The target is a DUF438 domain-containing protein.

Target sequence: MPEEIDEILKAVPFSITFIDKDDRVRYFSGGKRTFQRTESIIGRPVQLCHPPKSVHIVNKILKAFKEGKKDSADFWIKMGKSFIYIRYIPIRDRNGNYMGTLEVEQDVAGIRELEGEKRLLDWK

Starting binder sequence: QPLSAEDKEYLRKRNYLKYENGKPMTEDELVEIMKEGRVEQGWPVTDEDIQEARELYRELKAAAQ

All structures and binding effects here are computed estimates that only experiments could confirm.

What does N15D+E52Q do to the starting binder? This candidate is predicted to bind better and becomes the parent. The start had no reliable placement on the target. Now the binder's loop residue Asp15 makes a backbone hydrogen bond to target Arg24, and Gln52, in the third helix, rests against target Pro52. Either mutation could be responsible.

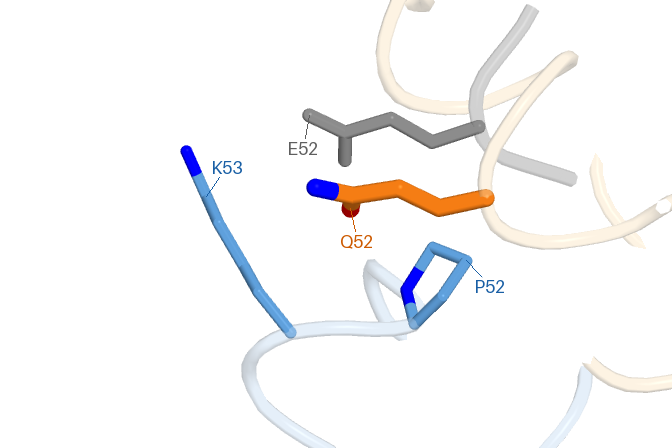
E52Q near target Pro52 and Lys53, with the old side chain gray, the new one orange and target residues blue. Here and below, any dashes link polar atoms that lie close in one sampled model; the text goes by what most predictions agree on, which may be fewer bonds.

How does L30Q+R38M, in the second helix, compare? It comes out far ahead in the prediction, and both mutations carry forward. Gln30 touches target Leu48 as leucine did. Met38 keeps arginine's packing on target His50 and Pro51, while contact with Cys49 passes to binder Gln41. Binder Trp43 gains a hydrogen bond to target His50 but leaves Met79 and Ile86. Uncharged, flexible methionine may suit the histidine and proline rings better, though its effect is not isolated.

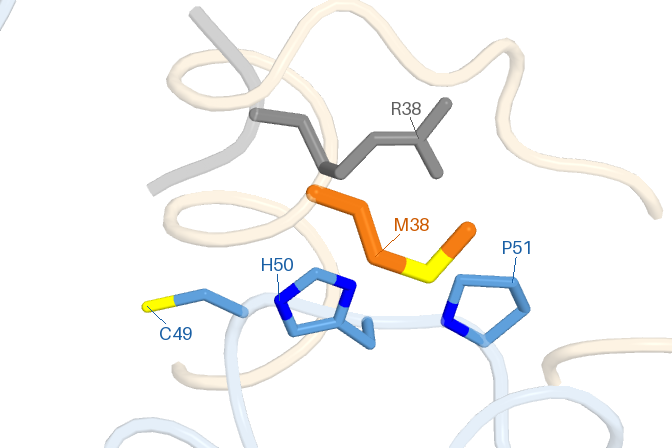
R38M beside target Cys49, His50 and Pro51.

What about L3H+D49Y? Predicted binding is much worse, with no dependable pose, so the parent stays. Binder Leu3 lay against target Val55 and His56, whereas Asp49 only grazed the target. Putting polar histidine on that partly hydrophobic patch is a plausible cause.

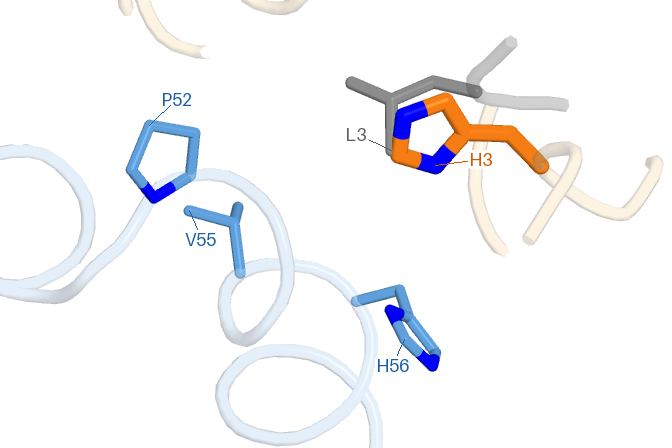
L3H with target Pro52, Val55 and His56.

What happens with Y10M+Y16F? The candidate falls far behind in the prediction. Tyr10, in the binder's first helix, hydrogen-bonded to target Asp23 and Lys66; methionine loses those bonds and simply packs against Asn59 and Leu62. Phe16 preserves its loop's contacts with target Gln47 and Leu48, which points toward position 10. The binder's backbone bonds from Asp15 and Lys18 also disappear.

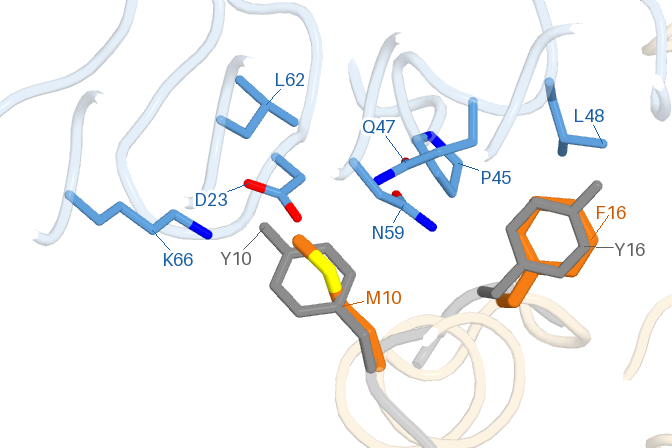
Y10M+Y16F with target Asp23, Gln47, Leu48, Asn59 and Lys66.

Where does M34V+E40Y lead? To much worse predicted binding. In the binder's second helix, the shorter Val34 only brushes target Pro52, which methionine packed against. Glu40 hydrogen-bonded to target Arg37 and Thr38, but bulky tyrosine reaches Thr17 and Phe28 instead. Those new contacts apparently do not make up for the losses.

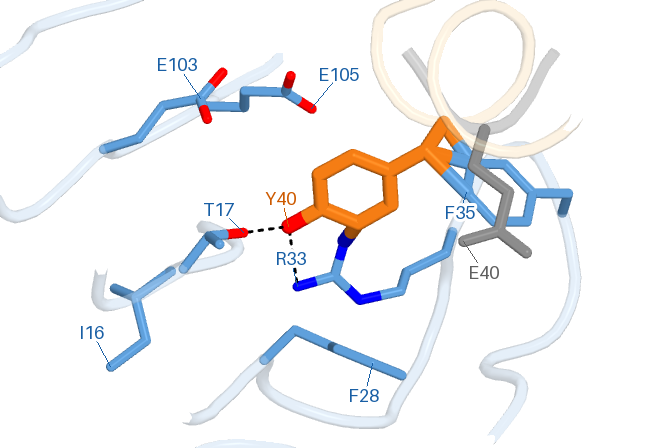
E40Y with target Thr17, Phe28 and Phe35.

How does R14N+Y19D fare? It is predicted to bind about as well as the parent, which is kept. Binder Arg14 formed a salt bridge with target Asp22 but sat near the like-charged Lys66. Asparagine gives up both the attraction and the repulsion, which may roughly cancel, and makes a backbone bond to target Arg24. Binder position 19 stays marginal with either side chain.

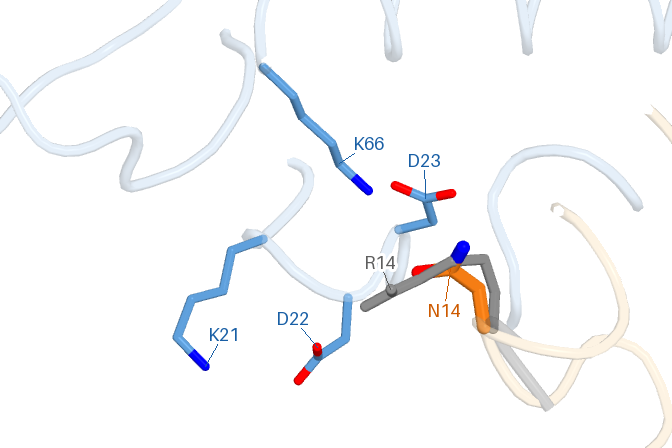
R14N beside target Lys21, Asp22, Asp23 and Lys66.

What of Y16I+Y19S, in the loop after the first helix? The prediction puts it far behind, without a credible pose. Since the binder tolerated losing Tyr19 alongside R14N, suspicion falls on Tyr16. Branched isoleucine may be a poor substitute for a flat ring against target Gln47 and Leu48.

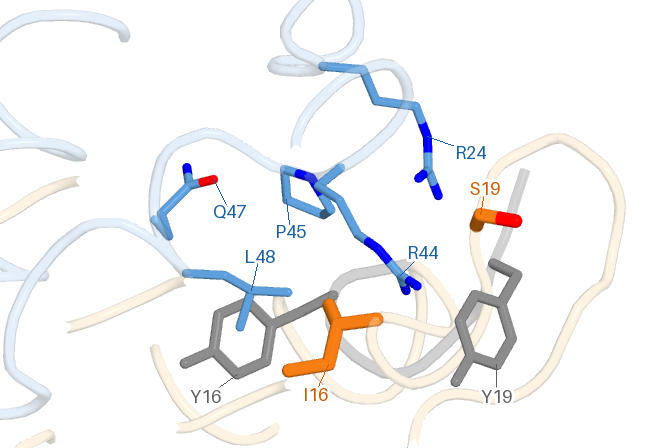
Y16I+Y19S with target Arg24, Arg44, Gln47 and Leu48.

What does D7E+Q30R bring? Predicted binding is far worse, and the placement becomes uncertain. Binder Asp7 touched target His56 and hydrogen-bonded to Asn59, a geometry that longer glutamate might upset. Arginine at binder position 30 could also put a charge against hydrophobic target Leu48. The two explanations cannot be separated.

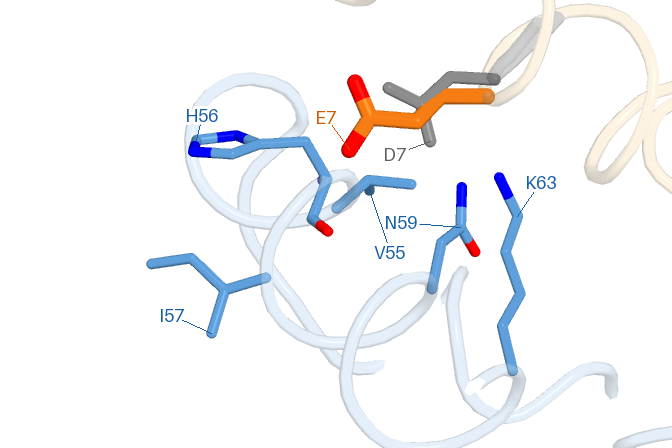
D7E laid onto the parent's pose, near target His56, Asn59 and Lys63.

How does the binder respond to D15N+M38H? It comes out far behind in the prediction and has no settled pose. Restoring Asn15 removes a negative charge near target Arg24, although the contact there was a backbone bond. Rigid histidine may also fit target His50 and Pro51 less readily than methionine.

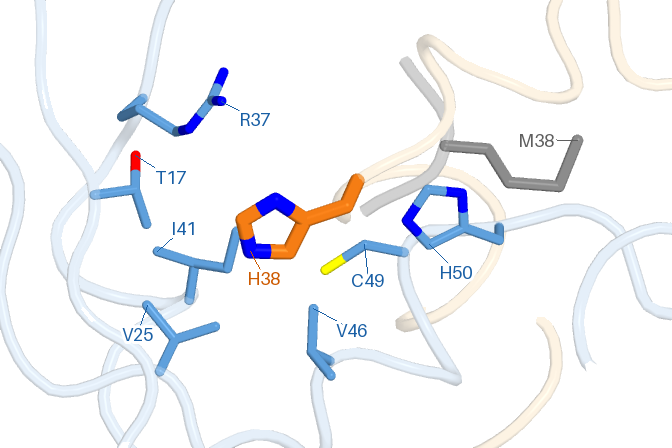
M38H laid onto the parent's pose, near target Arg37, Cys49 and His50.

And E20L+E36M? This pair is predicted to bind much worse, with no trustworthy placement. Binder Glu20 formed a salt bridge with target Arg26, which leucine cannot do, while Glu36 lightly touched target Ser40. That bridge was lost without penalty in R14N+Y19D, but there both glutamates paired with target Arg44. Acidic side chains may therefore matter more here than any particular pairing.

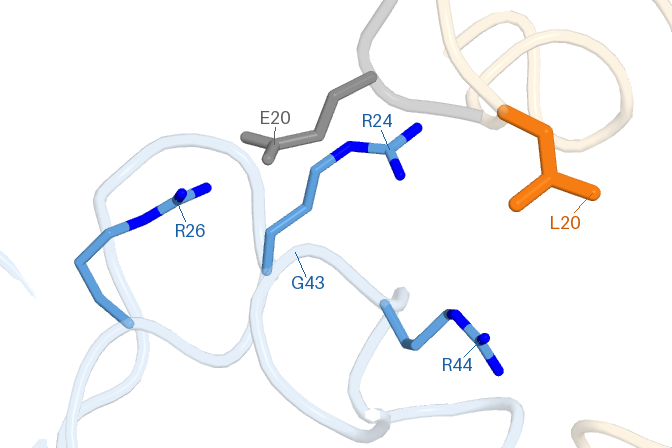
E20L laid onto the parent's pose, near target Arg24, Arg26 and Arg44.

What follows from E6N+E40N? The candidate comes out ahead in the prediction and becomes the parent. Binder position 6 only skims target Lys63, before and after. Asn40 keeps the backbone-mediated bonds to target Arg37 and Thr38, gives up another bond to Thr38 and contact with Gln36, and now packs against Ile41. A compact amide may fit this spot better, but the mutations were not tested apart.

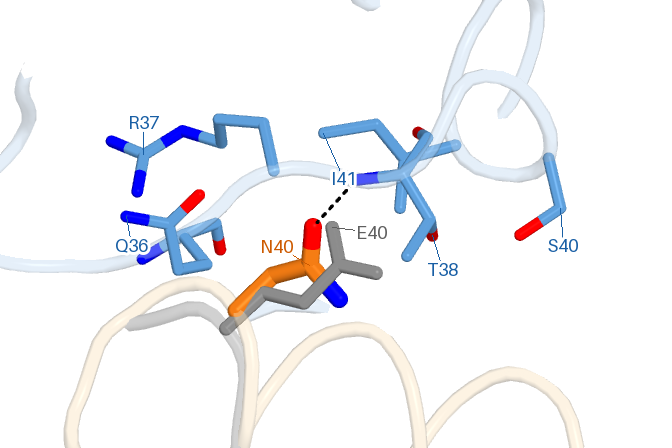
E40N with target Gln36, Arg37, Thr38 and Ile41.

How does D15A+M38Q measure up to this parent? It is predicted to bind far worse and yields no reliable pose. Glutamine is about as long as methionine, but its polar tip may sit less comfortably on target His50 and Pro51. As with D15N+M38H, binder Asp15 and Met38 change together, so either could be the sensitive one.

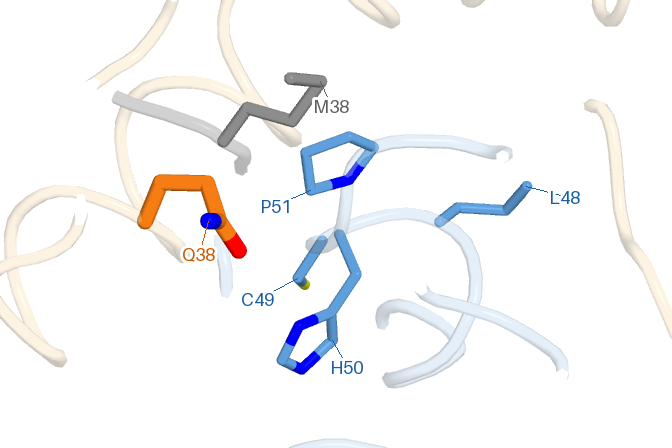
M38Q beside target Leu48, Cys49, His50 and Pro51.

What if Q30L+N40E restores the starting residues at those positions? The result lands far behind in the prediction. Binder Leu30 still touches target Leu48, but Glu40 merely packs on target Arg37, without asparagine's hydrogen bonds. Binder Asp7 also loses a salt bridge to target Lys63. An earlier parent did well with Glu40, so Gln30 may matter too, though its contacts do not show why.

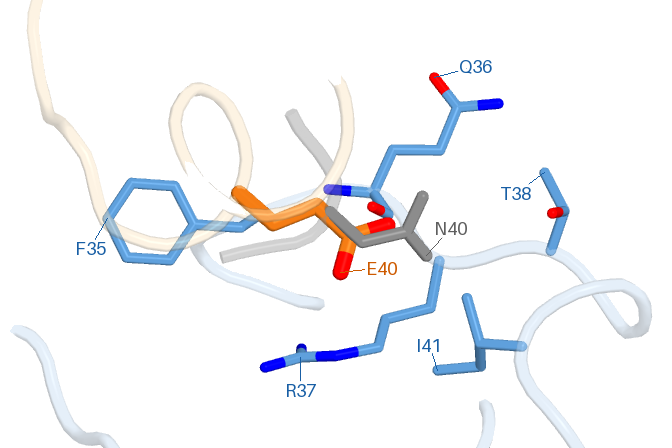
N40E with target Gln36, Arg37, Thr38 and Ile41.

What is the effect of L3F+M25R? The candidate is predicted to bind worse. The binder's larger Phe3 leaves target Val55 and His56 for Pro52, and Arg25 only grazes target Leu48, where methionine had packed. Backbone bonds to target Arg24 are lost as well. Both binder positions seem to prefer a nonpolar, nonaromatic side chain.

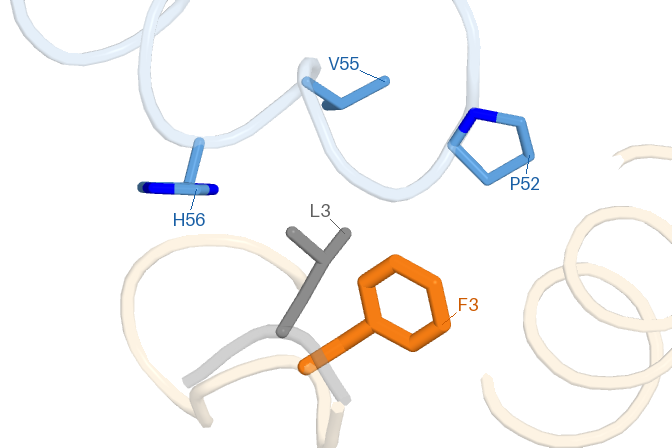
L3F with target Pro52, Val55 and His56.

How about Y10F+N40K? Predicted binding is much worse, and no convincing pose emerges. Phenylalanine keeps the ring of binder Tyr10 but lacks the hydroxyl for bonding to target Asp23 and Lys66. Lysine at binder position 40 would bring a positive charge near target Arg37. Either could account for the drop.

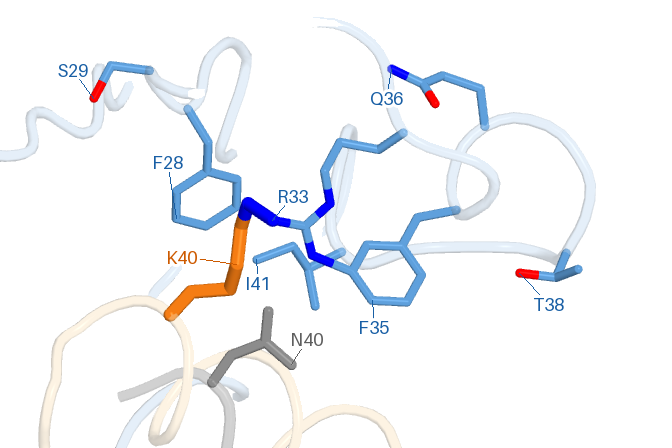
N40K with target Phe35, Gln36, Thr38 and Ile41.

What comes of N6M+Y10R? It trails far behind in the prediction, with no dependable placement. Binder Asn6 had little contact to lose, making Tyr10 the likelier cause. Arginine might pair with target Asp23, but it would also face the positive Lys63 and Lys66.

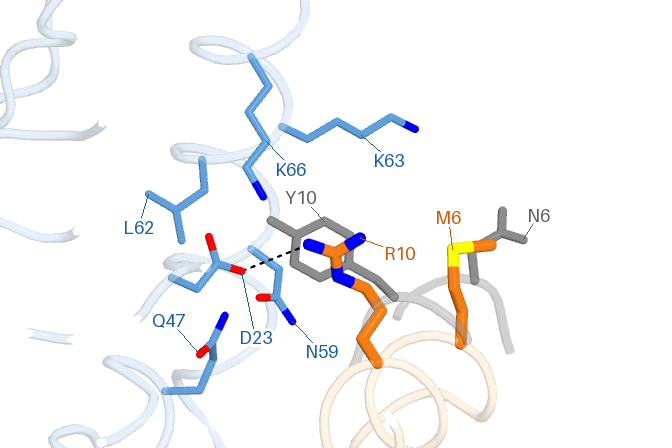
N6M+Y10R with target Asp23, Asn59, Lys63 and Lys66.

The best design overall carries E6N+N15D+L30Q+R38M+E40N+E52Q. It is predicted to bind far better than the start, with a confidently modelled interface.

Final binder sequence: QPLSANDKEYLRKRDYLKYENGKPMTEDEQVEIMKEGMVNQGWPVTDEDIQQARELYRELKAAAQ

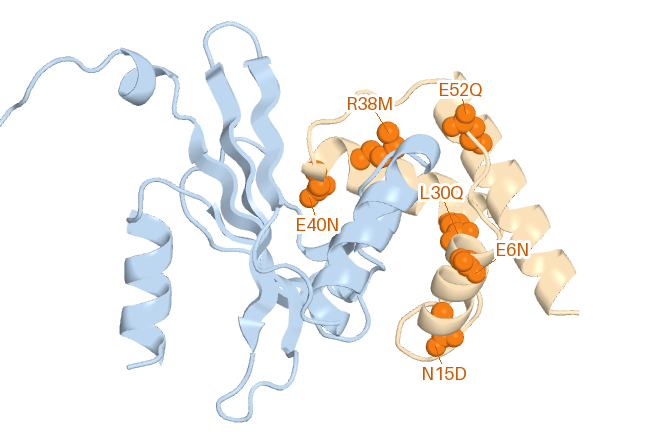
The final complex, with the target pale blue, the binder pale orange and side chains that differ from the start as orange spheres.

So what does this target want? Mutations came in pairs, so each preference is an inference. Along the target helix running through Val55 to Lys66, the predictions favor leucine at binder position 3, a short acid at 7, and tyrosine at 10, whose hydroxyl can bond to both Asp23 and Lys66. Around target Leu48, they favor an aromatic ring at binder position 16, methionine at 25 and glutamine at 30. Against target His50, Pro51 and Pro52, they favor long, flexible methionines at binder positions 34 and 38.

Near the target's arginines, the predictions favor acids at binder positions 15, 20 and 36, and a small neutral amide at 40. Binder positions 14 and 19 look more forgiving. They argue against removing Tyr10's hydroxyl, crowding positions 3 or 40 with rings, or placing positive charge against the target's Leu48 or its basic residues.